Residue replacements in a minibinder against a RatA family toxin

The target was a type II toxin-antitoxin system RatA family toxin from a Gammaproteobacteria bacterium.

Target sequence: MEYFEKTINIDEPVENIYSVIANINHYPDFLPYCISTTIMSIDNDIITARINFDFYRMKISICTKNKNTKNESIQMKLIDGPFSKFNAVWLFSETTSSSTQIKYSMEFTVLNPLIALLIKKNINTFIEKFIEAFRRQIKSQRN

Starting minibinder: MSVTMRDFTAKELAKLFLDLIEFYEEKARRGESTKTDRSIYRALKRARAEALGIGDPDEIVTITVTFDV

The two are predicted to dock like this:
């Protein structure tokens, strides 16, 4: 079981942050390594989506079921992908009317020990790049 | 550090090692390789050569990948 977490503070209202992170359709427009996304179903607050990545020519496809609670959380659970177990959570906490704290956590298990090593050695860098891309996108939507 | 690969065919391991070799080659091409990345890359090349040397590609094998971190 591998675990990653990060706390981020962004000077934006929670609505602006949540709307960007929850909108999977736009991920290919700004997220590094993201090639394409497909929304497979929407059932109230539960969104099932496929996300396709290219990491240094290694193509990874995942399917997740996301439970969204507006402006509060996005809970991601894997349906299909290279993981035997995967859970991720975005938590949003408004600190002021114009500032938000975001906590991101992810836990996963990969049965292939060489793939597990690859992920372990690279995941922190990839997640940090994703977070920076989200920061830039959130700021750009403010204008 | 060592990673032991069990319960795969020689063919499956050769493919896996090649995919990871290509990942590290692309990372290097972008100027992003670390010292640890180069050690893993060399170990993967040795492991793939071992898998390709097995005469029956459908044989279940155990191959250990050993590298410095």
């Amino acid at each position: 079981m591998e675990y990653f977490e990060k706390t981020i503070n962004i000077d934006e209202p929670v609505e602006n942050i949540y709307s960007v992170i929850a909108n999977i359709n736009h991920y290919p427009d700004f997220l590094p390594y993201c090639i394409s996304t497909t929304i497979m179903s929407i059932d109230n607050d539960i969104i099932t989506a496929r996300i396709n990545f290219d990491f240094y020519r290694m193509k990874i496809s995942i399917c997740t079921k996301n439970k969204n609670t507006k402006n509060e959380s996005i809970q991601m659970k894997l349906i299909d992908g290279p993981f035997s177990k995967f859970n991720a959570v975005w938590l949003f906490s408004e600190t002021t009317s114009s500032s938000t704290q975001i906590k991101y956590s992810m836990e996963f298990t990969v049965l292939n020990p060489l793939i597990a090593l690859l992920i372990k050695k690279n995941i922190n860098t990839f997640i940090e790049k994703f977070i920076e891309a989200f920061r830039r996108q959130i700021k750009s939507q403010r204008n | 550090m060592s990673v032991t690969m069990r319960d795969f065919t020689a063919k499956e391991l050769a493919k896996l090692f090649l995919d990871l070799i290509e990942f590290y080659e692309e990372k290097a091409r972008r100027g992003e390789s670390t010292k640890t990345d180069r050690s893993i890359y060399r170990a993967l090349k040795r492991a793939r050569a071992e898998a390709l040397g097995i005469g029956d590609p459908d044989e279940i094998v155990t191959i250990t990948v050993t590298f410095d971190v």

Every structure and outcome described here is a prediction, with no binding measurements behind it.

Round 1 tried L16F in the binder's first helix, where the leucine rested against the target's I115. The variant underperformed the starting design in silico by a wide margin. The phenylalanine reached the target's N112 and L114 as well as I115, so its contacts broadened without any benefit. A rigid aromatic ring may have been too bulky to let the helix settle here.

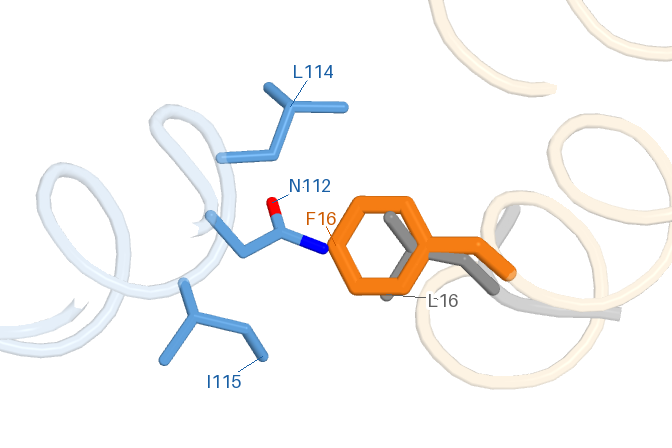
L16F beside the target's N112, L114 and I115, with the old side chain in gray, the new one in orange and target residues in blue. Here and below, any dashes link polar atoms that lie close in one sampled model; only those that persist from model to model count as bonds in the text.

Round 2 reversed a charge on the same helix with E26K. The glutamate lay against the target's Y56 and R57. By the model, the result was much less likely to bind than the starting design, and no reliable bound arrangement emerged. A plausible reason is that an acid suits the neighborhood of the target's R57, whereas lysine brings positive charge to a spot where the binder's R29 already sat near that arginine.

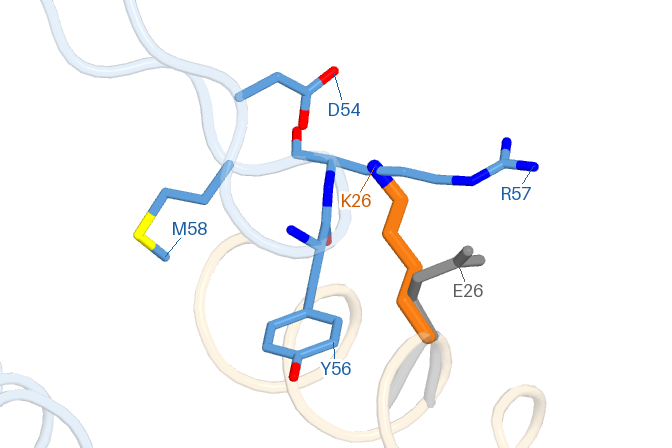
E26K laid onto the earlier design's pose, with the target's D54, Y56, R57 and M58.

In round 3 the replacement was F23E, at a helix position whose ring nestled among the target's F55, Y56, M58 and L118. This underperformed the starting design in silico. The binder docked differently, with the glutamate forming a salt bridge to the target's K121. A carboxylate is costly to bury among hydrophobic side chains, and the new ion pair apparently did not repay the lost packing.

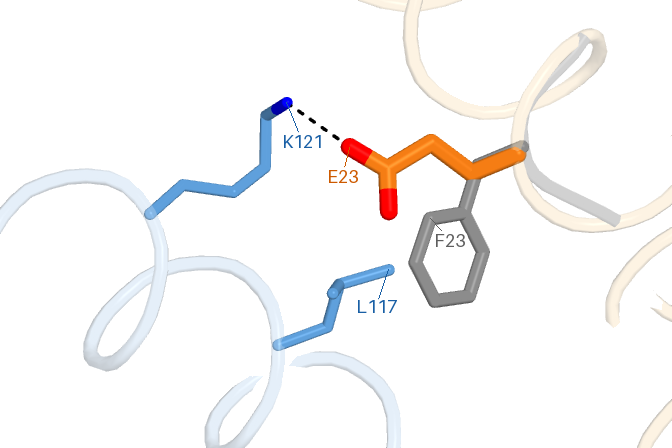
F23E with the target's L117 and K121, the old binder laid onto the new pose.

Round 4 combined E26M+E32R. The binder's E26 touched the target's Y56 and R57, while E32, in the loop after the helix, packed against and hydrogen bonded to the target's Y56 and made a salt bridge with its K129. The pair was less likely to bind than the starting design, by the model. The binder shifted, and neither new residue held a consistent contact. Removing acids that faced basic target residues probably hurt, though the effects of the two replacements could not be separated.

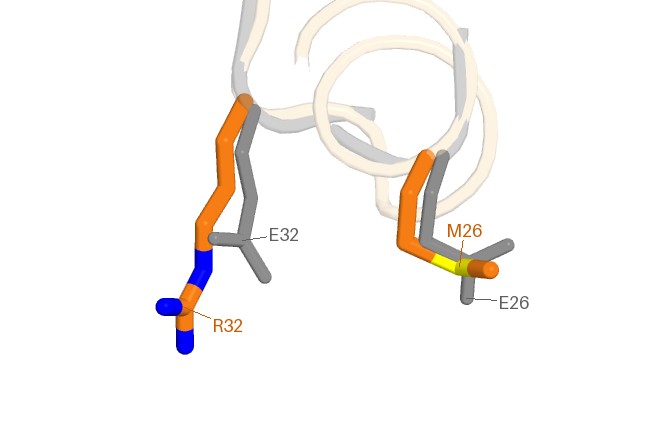
E26M+E32R with the old binder laid onto the new pose and no target residue near enough to draw.

Round 5 changed the loop glutamate alone with E32Y, replacing the partner of the target's Y56 and K129. In silico, it underperformed the starting design. The binding geometry changed, and the tyrosine found no lasting partner. This suggested that a compact carboxylate served the position in a way that a large neutral ring could not, even one with a hydroxyl.

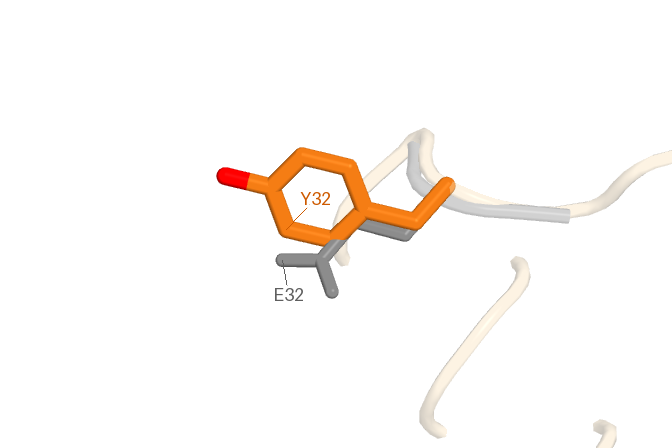
E32Y with the old binder laid onto the new pose, where no target residue is close enough to appear.

Round 6 made two helix replacements, D19M+R30K. The aspartate only grazed the target's M58, and the arginine leaned on the target's Y56. By the model, this variant was more likely to bind than the starting design, and it became the current lead. The methionine packed against the target's M58, and the lysine kept the contact with Y56. A flexible nonpolar side chain is a natural neighbor for methionine, which could explain the gain, but neither replacement was tested alone.

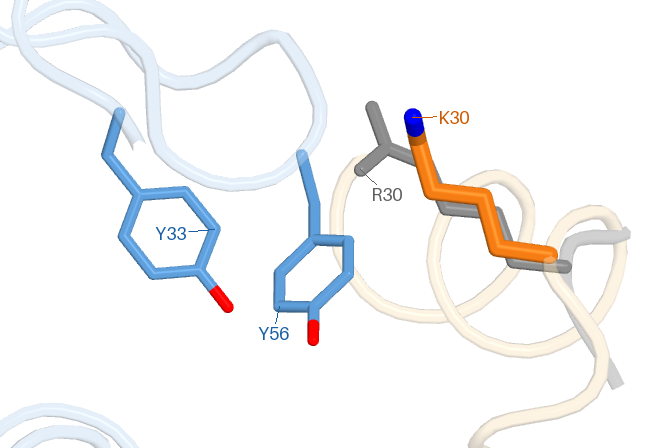
R30K, shown with the target's Y33 and Y56.

Round 7 applied M5L+F17E to the current lead. The binder's M5, on the first strand, covered the target's P113 and L114, and F17, on the helix, also met L114. The combination underperformed badly in silico, and the complex could not be placed with confidence. Putting a charge beside the target's L114 may have spoiled a hydrophobic cluster, although the branched leucine at position 5 could also have fitted poorly.

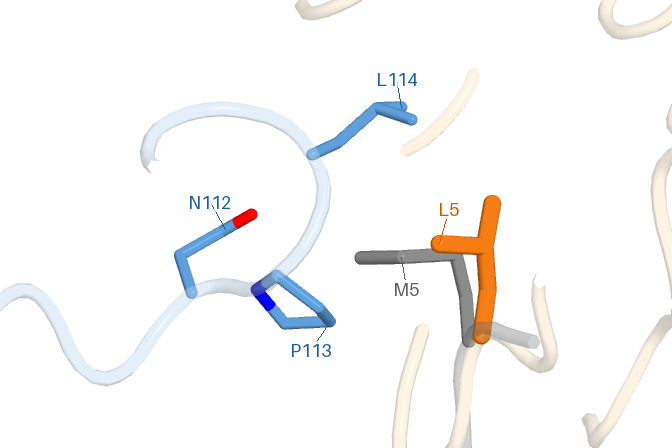
M5L laid onto the earlier design's pose, with the target's N112, P113 and L114.

Round 8 shortened a helix side chain with E22D, where the glutamate just brushed the target's Y56. The model rated this far less likely to bind than the current lead. The aspartate had no consistent target contact, but losing so faint a touch hardly explains the result. Aspartate is less favorable than glutamate within a helix, so the cost may have arisen in the binder's own structure.

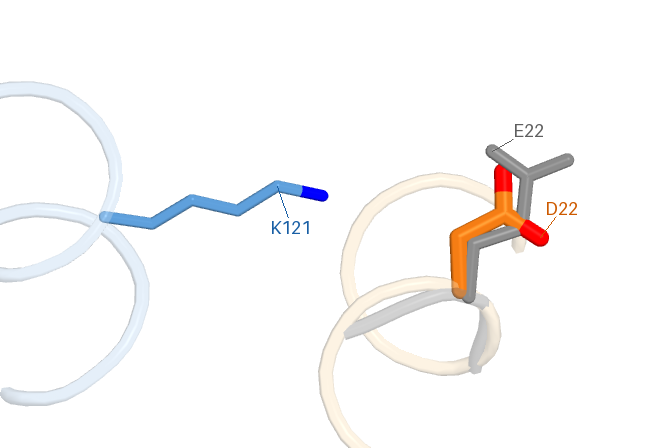
E22D and the target's K121, with the old binder laid onto the new pose.

Y24K followed in round 9, replacing a helix tyrosine that sat against the target's L118. It underperformed the current lead severely in silico and gave no dependable docking. Lysine lacks a broad ring face to lay against leucine, and it would add positive charge near the target helix that carries K121. Either could have contributed.

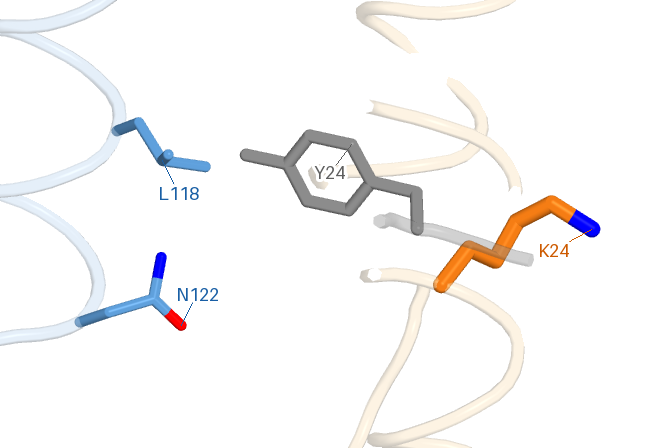
Y24K laid onto the earlier design's pose, near the target's L118 and N122.

Round 10 paired M19D+Y24L, replacing the binder residues that packed against the target's M58 and L118, respectively. This design was much less likely to bind than the current lead, by the model. It adopted another orientation, with the aspartate against the target's K121 and the leucine against its L117. Aspartate at 19 had been compatible with the original orientation in the starting design, which casts some suspicion on the loss of the tyrosine ring without isolating it.

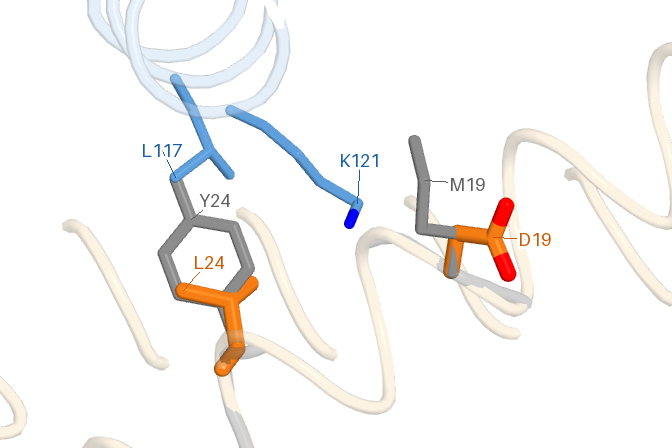
M19D+Y24L with the target's L117 and K121, the old binder laid onto the new pose.

Round 11 tested F23V. In the current lead, this phenylalanine contacted the target's F55, Y56, M58, L118 and N122. The valine variant underperformed heavily in silico, with no trustworthy bound structure. Being hydrophobic was evidently not enough. Valine is probably too short to span this patch, and its branching close to the backbone also suits helices poorly.

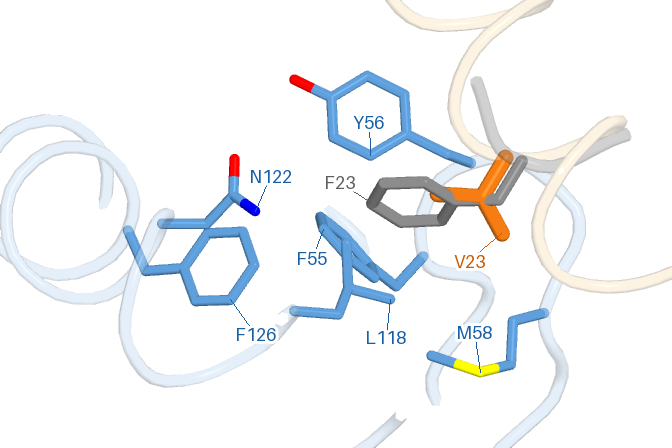
F23V among the target's F55, Y56, M58, L118, N122 and F126.

Round 12 introduced L16Q, exchanging the helix leucine that touched the target's I115. It outperformed the current lead in silico and took its place, retaining D19M+R30K. The glutamine hydrogen bonded to the target's N112, while the binder's V3 moved its packing from the target's L114 to L117. Next to phenylalanine's result in round 1, this suggested that position 16 favored a slim polar group able to pair with the asparagine over added hydrophobic bulk.

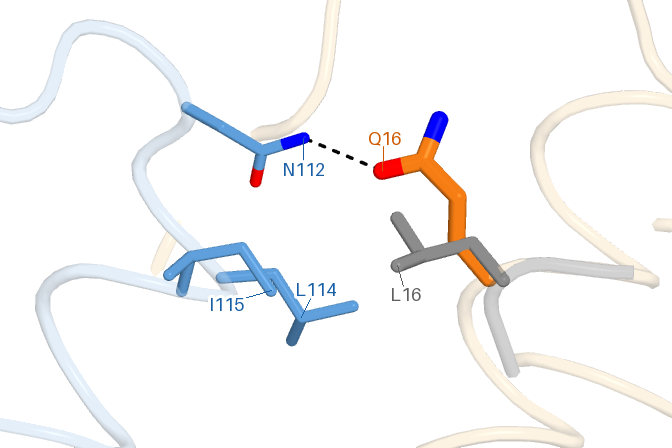
L16Q with the target's N112, L114 and I115.

Round 13 moved to the binder's second strand with F67L, where the ring rested on the target's L117. By the model, the variant was about as likely to bind as the current lead, which was kept. The leucine made no persistent target contact, and the binder's Y24 gained a hydrogen bond to the target's N122. Either the ring's contact mattered little or the new bond offset its loss.

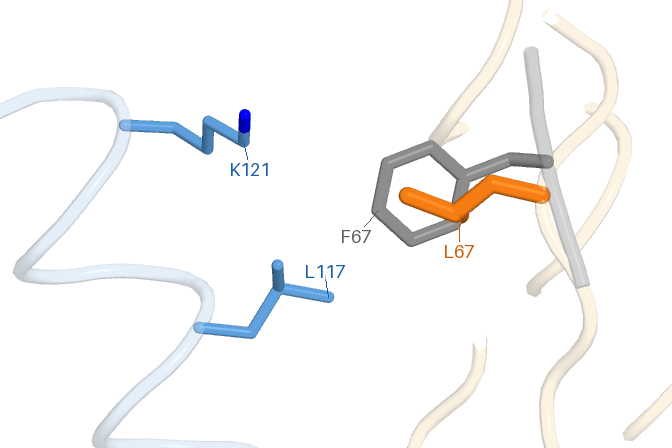
F67L near the target's L117 and K121.

Round 14 brought together F23L+R29K on the helix. The binder's F23 was by then touching the target's F55, Y56, M58, L118, N122 and F126, and R29 sat close to the like-charged target R57. The pair was far less likely to bind than the current lead, by the model. The leucine held only the target's Y56 and M58, and the lysine had no stable contact. The binder also lost its Y24 packing on the target's L118, its K27 hydrogen bond to N122 and its E32 salt bridge to K129, although its first strand gained contacts with L114 and L117. An underfilled site at 23 would agree with the valine result, but R29K could have contributed.

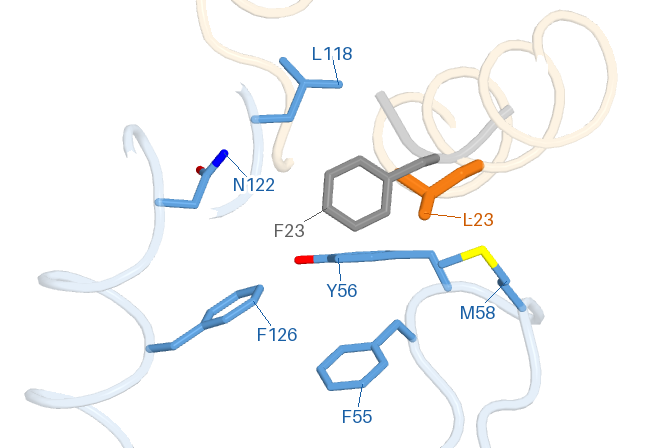
F23L with the target's F55, Y56, M58, L118, N122 and F126.

In round 15 the replacements were F8Y+Y24R. The binder's F8, in a loop, lightly touched the target's N112, and Y24 lay on the target's L118. In silico, this underperformed the current lead by a large amount. The new tyrosine only skimmed the target's L111, N112 and P113, and the arginine kept a contact with L118. The binder's M1, V3 and L20 picked up contacts, but its F23 lost the target's L118, N122 and F126. Changing the neighbor of F23 may have unseated that ring, though the role of F8Y remained unresolved.

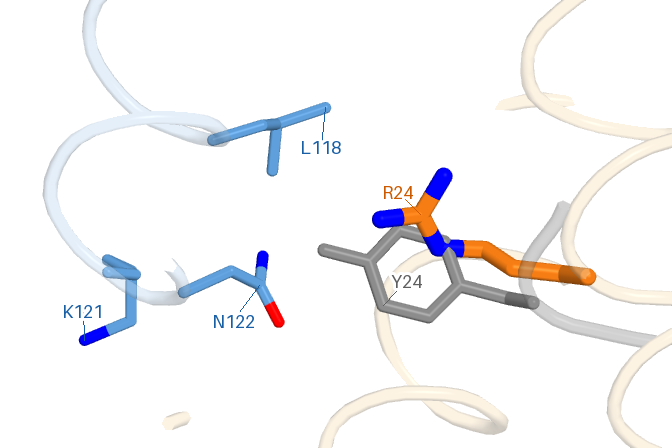
Y24R beside the target's L118, K121 and N122.

Round 16 tried Q16R, replacing the glutamine that hydrogen bonded to the target's N112. The model judged it much less likely to bind than the current lead. The arginine made only a glancing contact with that asparagine, and the binder's Y24 came away from the target's L118. Like phenylalanine, arginine is larger than leucine or glutamine, so limited room could account for both results, with charge a possible further cost.

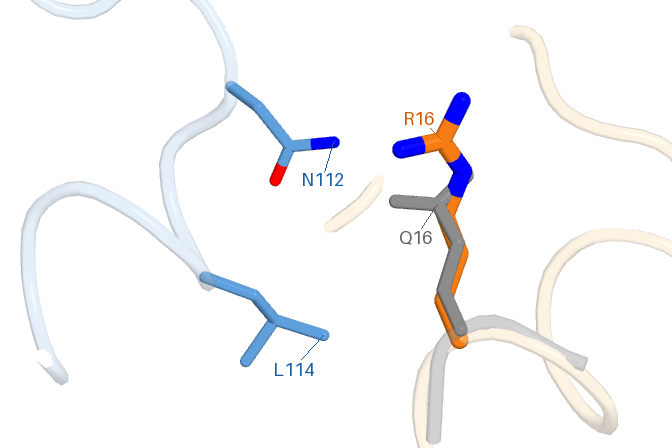
Q16R with the target's N112 and L114.

Round 17 made the loop replacement E32D, at the glutamate that engaged the target's Y56 and K129. It performed about level with the current lead in silico and was not carried forward. The aspartate preserved the packing and hydrogen bond with the target's Y56 but made no salt bridge to K129. Set against E32Y, this implied that a small acid partnering Y56 mattered more than the direct ion pair.

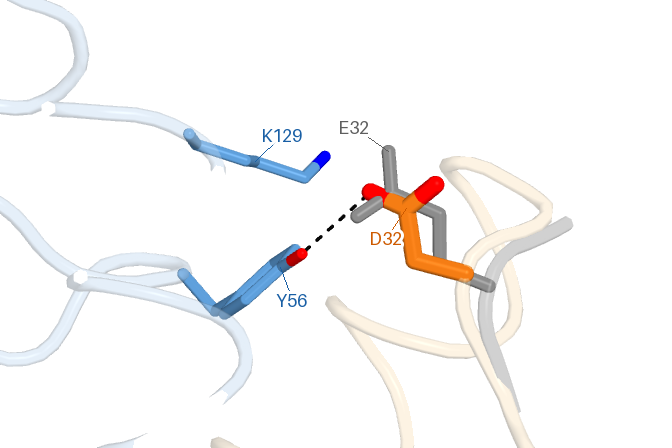
E32D with the target's Y56 and K129.

Round 18 tested F67M at the strand position facing the target's L117. The modelled likelihood of binding was essentially unchanged, so the current lead stayed. Methionine kept the L117 contact, and the binder's Y24 again gained a hydrogen bond to the target's N122. With leucine giving a similar outcome, the position appeared not to need an aromatic ring.

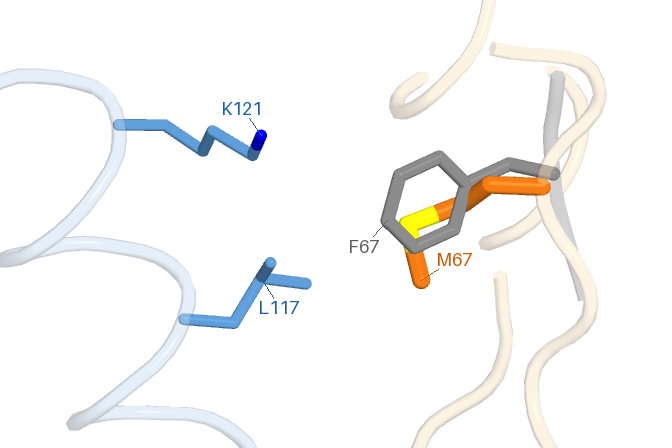
F67M beside the target's L117 and K121.

Round 19 combined K27E+K30Q on the helix. Both lysines packed against the target's Y56, and K27 also hydrogen bonded to the target's N122. The variant greatly underperformed the current lead in silico. Both new residues still touched the target's Y56, and the glutamine hydrogen bonded to it, but the N122 bond and the salt bridge between the binder's E32 and the target's K129 were gone. The binder's F8 and Q16 packed against the target's N112, and its V3 slid from L117 back to L114. Losing the N122 bond or placing another acid near the binder's E26 and E32 may have disturbed this region, but neither replacement can be blamed alone.

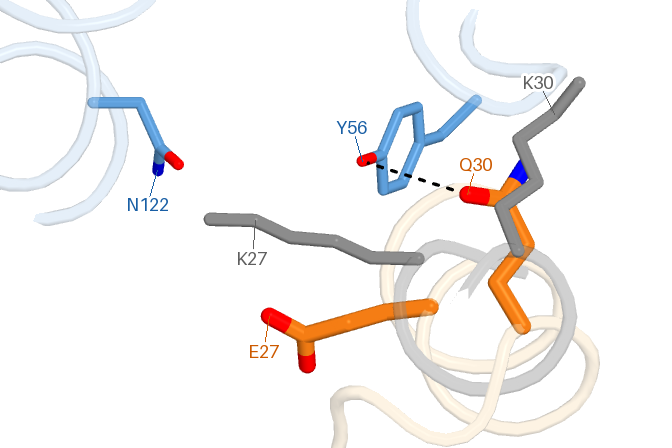
K27E+K30Q with the target's Y56 and N122.

The best design overall was the one from round 12, carrying L16Q+D19M+R30K. It outperformed the starting design in silico, and its interface was predicted with confidence.

Final sequence: MSVTMRDFTAKELAKQFLMLIEFYEEKARKGESTKTDRSIYRALKRARAEALGIGDPDEIVTITVTFDV

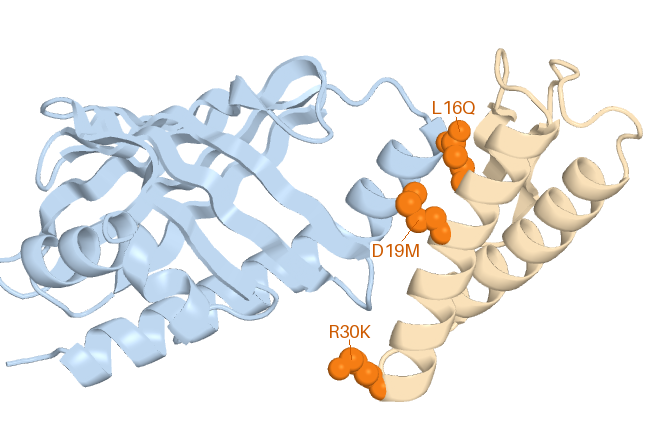
The final complex, with the target in pale blue, the binder in pale orange and the side chains that differ from the start as orange spheres.

For this target, the predictions favored a binder helix with a large aromatic residue at 23, seated among the target's F55, Y56, M58, L118, N122 and F126, and a tyrosine at 24 against L118. In the best design, the binder's V3, M5, F17 and L20 supplied nonpolar cover for the target's P113, L114, L117 and L118, although they were not tested individually. Position 67 accepted phenylalanine, leucine or methionine. Methionine at 19, facing the target's M58, was favored together with lysine at 30.

Around that hydrophobic center, the predictions favored glutamine at 16 for the target's N112, glutamate at 26 beside its R57, and either acid at 32 to hydrogen bond with its Y56. They also supported keeping the binder's E22 and, on less direct evidence, the K27 that bonded to the target's N122. The things to avoid, by the model, were bulky residues at 16, a smaller or charged residue at 23, lysine at 24 or 26, aspartate at 22, and giving up the acid at 32.